An antibody Fv against an Arenimonas DUF6265 protein

An arginine at the end of a strand, just before a glycine-aspartate turn, marked the site on this DUF6265 domain-containing protein from Arenimonas. All structures and outcomes were computed, with each effect resting on a model's assessment of the predicted interface and none on measurement.

Target, possibly one domain of the protein: MPTTETLIRPACLAMLLLVAPCRAADTDPARPDLSWLVGDWCSPAGQTRIEEHWLLRGGVLLGLGASTRGDKLTDFEYTRIEPRGTGWVFIAQPGGAPPTEFAQADSHGQRVDFRNLAHDFPQRVSYWRDDTGLHAEIAGPGRDGEQRIGFDYTACPAD

Starting Fv: VH: DVKLQESGGGLVQPGGSLKLSCAASGFTFSSYSMSWVRQTPEKRLEWVAYITSESGSAYYPDTVKGRFTISRDNAKNTLYLQMNSLKEDTAMYYCARDGDLYGDLLPVDVWGAGTTVTVSS VL: DIQMTQSPSSLSASLGGKVTITCKASQDVMNKVAWYQHKPGKGPRLLIHYASNLLPGIPSRFSGSGSGRDYSFSISNLEPEDIATYYCLQFFLNDTFGGGTKLEIK

Heavy- and light-chain residues carry the prefixes H: and L:, numbered sequentially along each chain, and target residues have no prefix. Each variant was made from and compared with the parent, the best design up to that point.

At the start, H:Asp98 and L:Asp95 formed salt bridges with that arginine, Arg69. CDR-H2 lay against Gly70 and Asp71, while the light chain reached Gln47, Asp75 and a hydrophobic patch of Ile50, Ile149 and Phe151.

1. H:Ser33Glu, in CDR-H1, was predicted to stabilize the complex. Serine had only grazed Gly70 and Asp71. Glutamate packed against Gly70, hydrogen-bonded to the Asp71 backbone and formed a salt bridge with Lys72, which also gained hydrogen bonds from H:Ser31 and H:Ser53. These gains apparently outweighed the like charge of nearby Asp71. This variant became the parent.

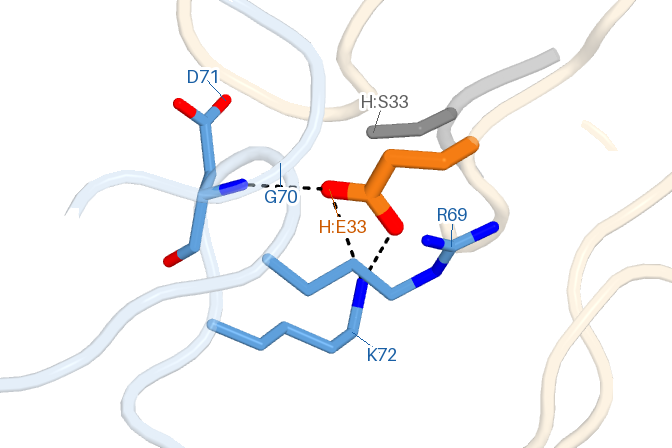
H:Ser33Glu is shown with Arg69, Gly70, Asp71 and Lys72, with the old side chain gray, the new one orange and target residues blue. Dashes in these pictures mark polar contacts in a single prediction; the text counts only contacts that most of the models share.

2. With L:Asp95Gln, in CDR-L3, predicted binding was much weaker. Aspartate had packed against Gln47, hydrogen-bonded to it and paired with Arg69. The variant yielded no reliable pose, so its contacts could not be read, but losing the charge beside Arg69 was a plausible cause. Aspartate stayed.

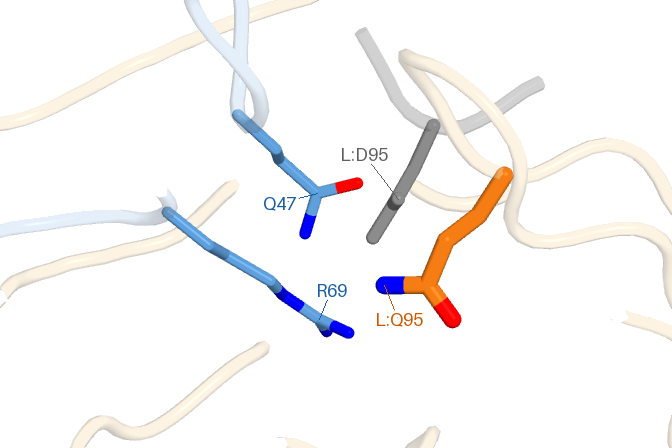
L:Asp95Gln is shown with Gln47 and Arg69.

3. The modelled interface deteriorated with H:Pro107Asp, in CDR-H3. Proline had brushed Arg69, yet aspartate found no lasting partner. H:Leu106 gained contacts with Arg69, Lys72 and Thr74, while the hydrogen bonds from H:Ser31 and H:Ser53 to Lys72 disappeared. Proline may have held the loop in a useful shape, and it was retained.

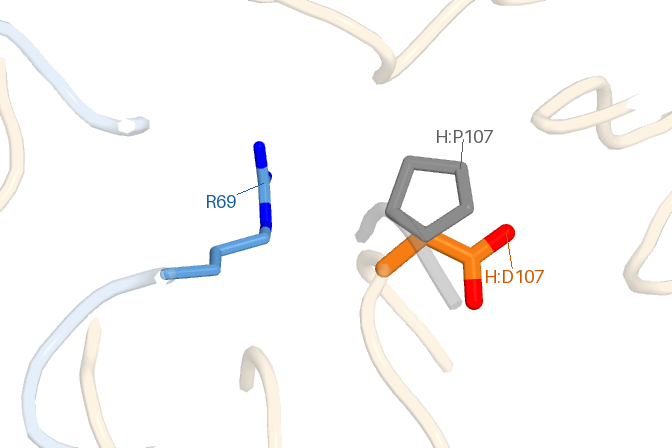
H:Pro107Asp is shown with Arg69.

4. The H:Glu33Leu variant was expected to be a much weaker binder. Leucine packed against Arg69 and Gly70 but could supply neither the salt bridge to Lys72 nor the hydrogen bond to the Asp71 backbone. H:Asp100 paired with Lys72 instead, evidently without compensating. Together with the original serine, this suggested that the position needed both reach and charge. Glutamate was kept.

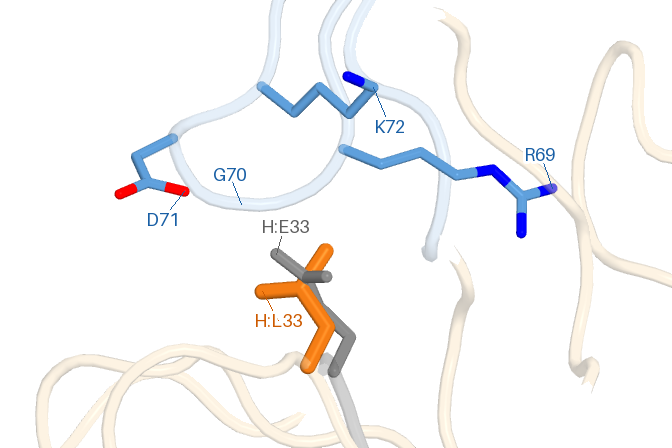
H:Glu33Leu is shown with Arg69, Gly70, Asp71 and Lys72.

5. L:Phe92Leu, in CDR-L3, left predicted binding about the same. The aromatic packing against Phe151 was lost, and the leucine backbone hydrogen-bonded to Thr48. The ring therefore seemed dispensable, at least with another hydrophobic side chain in its place. The parent was unchanged.

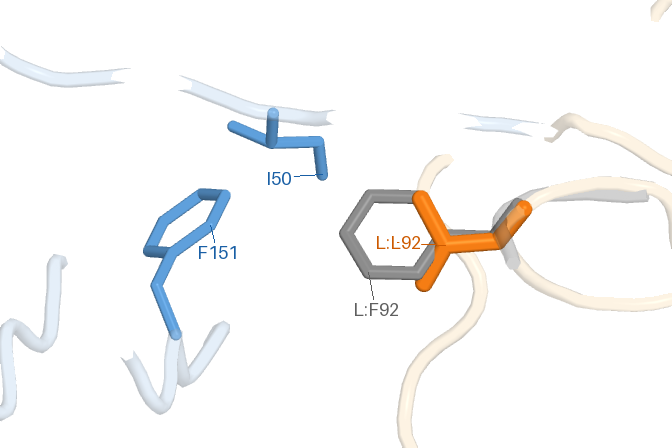
L:Phe92Leu is shown with Ile50 and Phe151.

6. H:Asp98Val, in CDR-H3, was predicted to destabilize the complex. The salt bridge to Arg69 vanished, and valine made no persistent target contact. H:Glu33 also lost its bridge to Lys72, although CDR-L3 gained contacts with Thr48 and Arg69. Aspartate, which was retained, probably helped position the whole turn by holding the arginine.

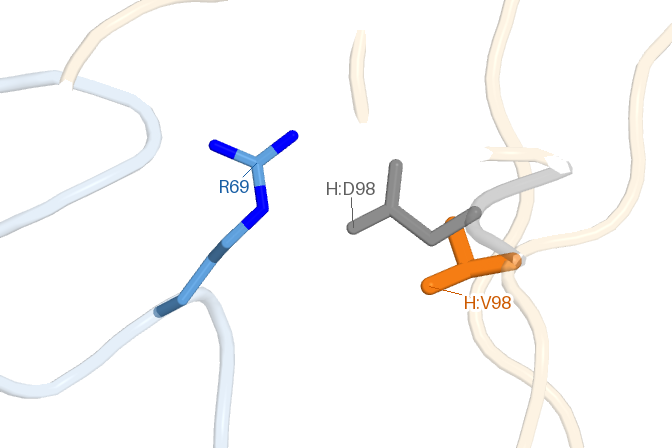
H:Asp98Val is shown with Arg69.

7. With H:Leu105Val, also in CDR-H3, the modelled interface improved. Leucine had packed against Lys72 and Thr74, and valine kept those contacts while adding Arg69. The shorter, beta-branched side chain may have let the loop settle closer to these strand residues. Valine was carried forward.

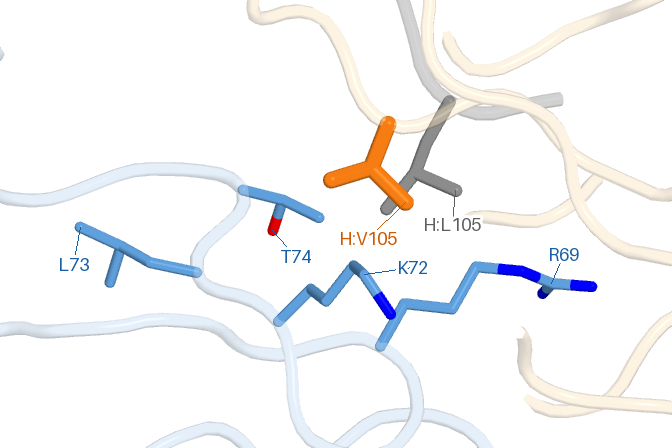
H:Leu105Val is shown with Arg69, Lys72, Leu73 and Thr74.

8. Predicted binding was essentially unchanged by L:Leu93Phe, in CDR-L3. Leucine had made only glancing contact with Thr48 and Ile50, whereas phenylalanine packed against Pro44 and Thr48. The larger side chain fitted, but its added packing brought no evident benefit and it was not adopted.

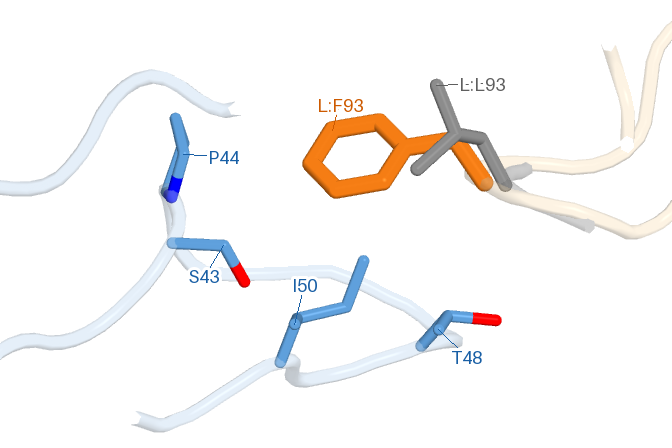
L:Leu93Phe is shown with Ser43, Pro44, Thr48 and Ile50.

9. H:Gly56Ala, in CDR-H2, had little effect on the modelled interface. Glycine had skimmed Asp71, and alanine had no consistent target contact. H:Thr52, H:Glu54 and H:Ser55 lost hydrogen bonds to Asp71 while H:Ser53 gained one, suggesting that the loop could hold this aspartate in more than one way. Glycine remained.

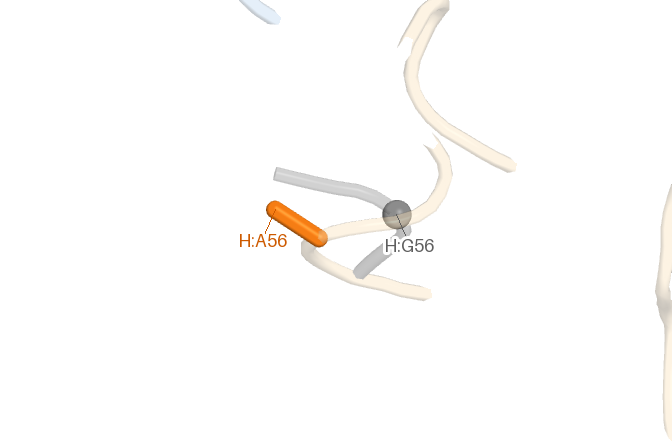
H:Gly56Ala is shown with no target residue close enough to be drawn.

10. The variant combining L:Asp28Gly in CDR-L1 with L:Leu93Ala in CDR-L3 was expected to be a stronger binder. Aspartate had hydrogen-bonded to Gln147 and packed against Ile149, while glycine merely brushed Arg148 and Ile149. Alanine, like leucine, hardly met Thr48. Elsewhere, L:Phe92 gained packing against Phe151. Smaller side chains may have eased the approach to the hydrophobic patch, but neither substitution could be credited alone. Both entered the parent.

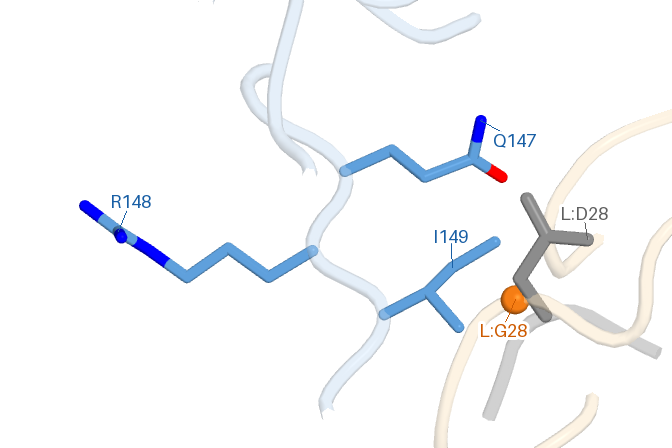
L:Asp28Gly is shown with Gln147, Arg148 and Ile149.

11. H:Glu54Gly in CDR-H2 together with H:Val105Phe made predicted binding weaker. Glycine kept the backbone hydrogen bond to Asp71 but lost glutamate's packing there, and H:Thr52 and H:Ser55 also lost contacts with Asp71. Phenylalanine packed against Arg69 and Thr74 but no longer Lys72. A looser CDR-H2, an oversized ring or both could have been responsible, and neither substitution was kept.

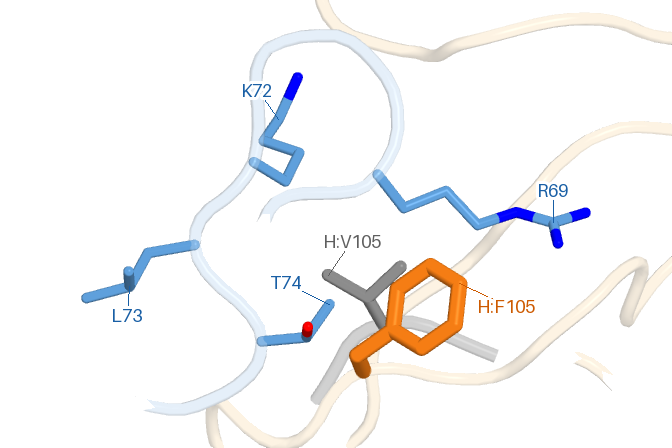
H:Val105Phe is shown with Arg69, Lys72, Leu73 and Thr74.

12. The modelled interface held about level with H:Thr52Tyr and H:Gly56Lys, both in CDR-H2. Tyrosine preserved threonine's packing against Gly70 and Asp71 but exchanged the hydrogen bond to Asp71 for one to the Gly46 backbone. Lysine, replacing a glycine that scarcely reached Asp71, formed no stable contact despite its complementary charge. The parent stood.

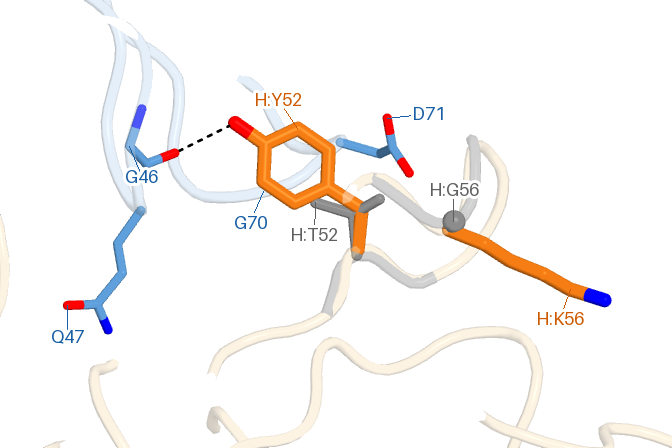
H:Thr52Tyr and H:Gly56Lys are shown with Gly46, Gln47, Gly70 and Asp71.

13. H:Asp98Tyr was predicted to destabilize the complex severely. Tyrosine hydrogen-bonded to Gln47 but gave up aspartate's packing and salt bridge with Arg69, which picked up hydrogen bonds from the CDR-L3 backbone. As with valine here, H:Glu33 lost its bridge to Lys72. Both replacements removed the charge, and the ring's bulk may have added to the cost. Aspartate again stayed.

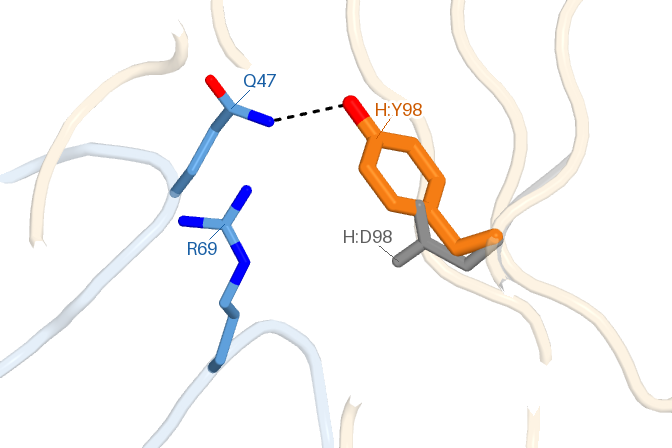
H:Asp98Tyr is shown with Gln47 and Arg69, with the old binder laid onto the new pose.

14. Pairing H:Tyr32Leu in CDR-H1 with L:Asn94Leu in CDR-L3 left predicted binding much as it was. Both tyrosine and leucine at H:32 only grazed Lys72. At L:94, a hydrogen bond to the Gln47 backbone gave way to packing against Gly46, possibly an even trade. Neither substitution was carried forward.

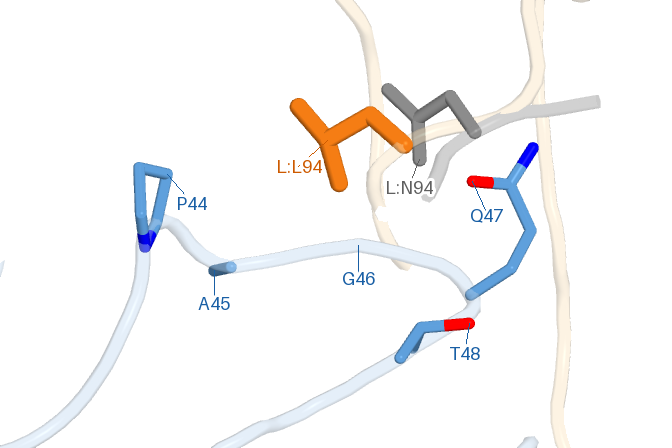
L:Asn94Leu is shown with Pro44, Ala45, Gly46, Gln47 and Thr48.

15. For H:Pro107Glu, predicted binding was weaker. Glutamate, like proline, made only marginal contact with Arg69 and formed no salt bridge. As with aspartate here, H:Leu106 gained contacts while H:Ser31 and H:Ser53 released Lys72. The shared pattern suggested that losing proline, or adding an unpaired charge, shifted the loop unfavorably. Proline was retained.

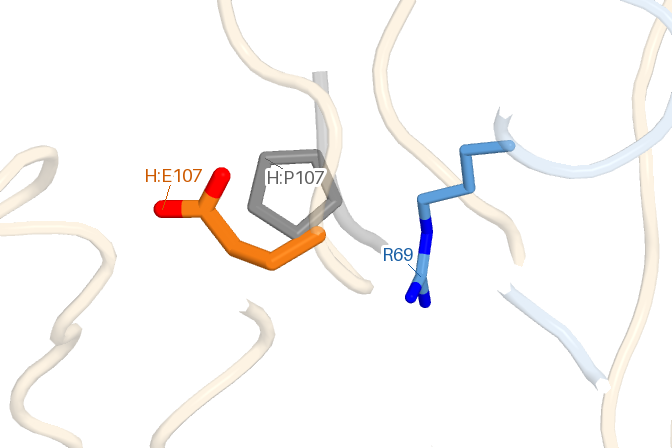
H:Pro107Glu is shown with Arg69.

The best design was variant 10, carrying H:Ser33Glu, H:Leu105Val, L:Asp28Gly and L:Leu93Ala. Its interface was confidently modelled, and its predicted binding was much stronger than that of the starting Fv.

Final Fv: VH: DVKLQESGGGLVQPGGSLKLSCAASGFTFSSYEMSWVRQTPEKRLEWVAYITSESGSAYYPDTVKGRFTISRDNAKNTLYLQMNSLKEDTAMYYCARDGDLYGDVLPVDVWGAGTTVTVSS VL: DIQMTQSPSSLSASLGGKVTITCKASQGVMNKVAWYQHKPGKGPRLLIHYASNLLPGIPSRFSGSGSGRDYSFSISNLEPEDIATYYCLQFFANDTFGGGTKLEIK

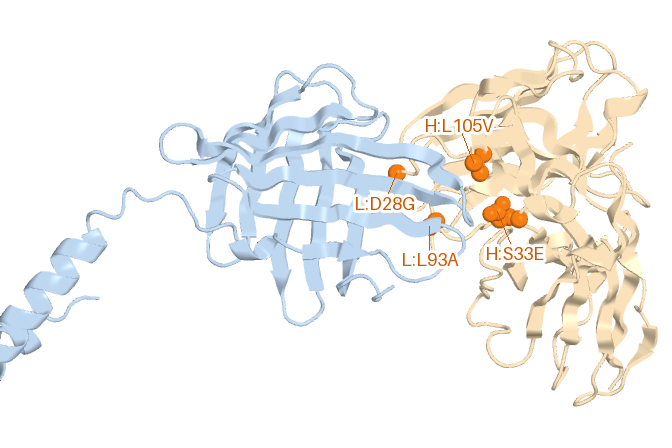
The whole final complex is shown with the target pale blue, the binder pale orange and side chains that differ from the start as orange spheres.

Against this target, the predictions favored carboxylates placed to meet the basic residues flanking the turn: aspartates at H:98 and L:95 for Arg69, with L:95 also holding Gln47, and glutamate at H:33 for Lys72. They favored a compact hydrophobic side chain at H:105, against Arg69, Lys72 and Thr74, and proline over an acid at H:107.

Around this core, the modelled CDR-H2 held Asp71 with adaptable hydrogen bonds, and L:Phe92 covered the hydrophobic patch, though leucine did about as well. Small residues at L:28 and L:93 were favored as a pair. The predictions argued against replacing the paired carboxylates with neutral side chains or adding acids that found no partner, and extra bulk at the edges of the site brought no gain.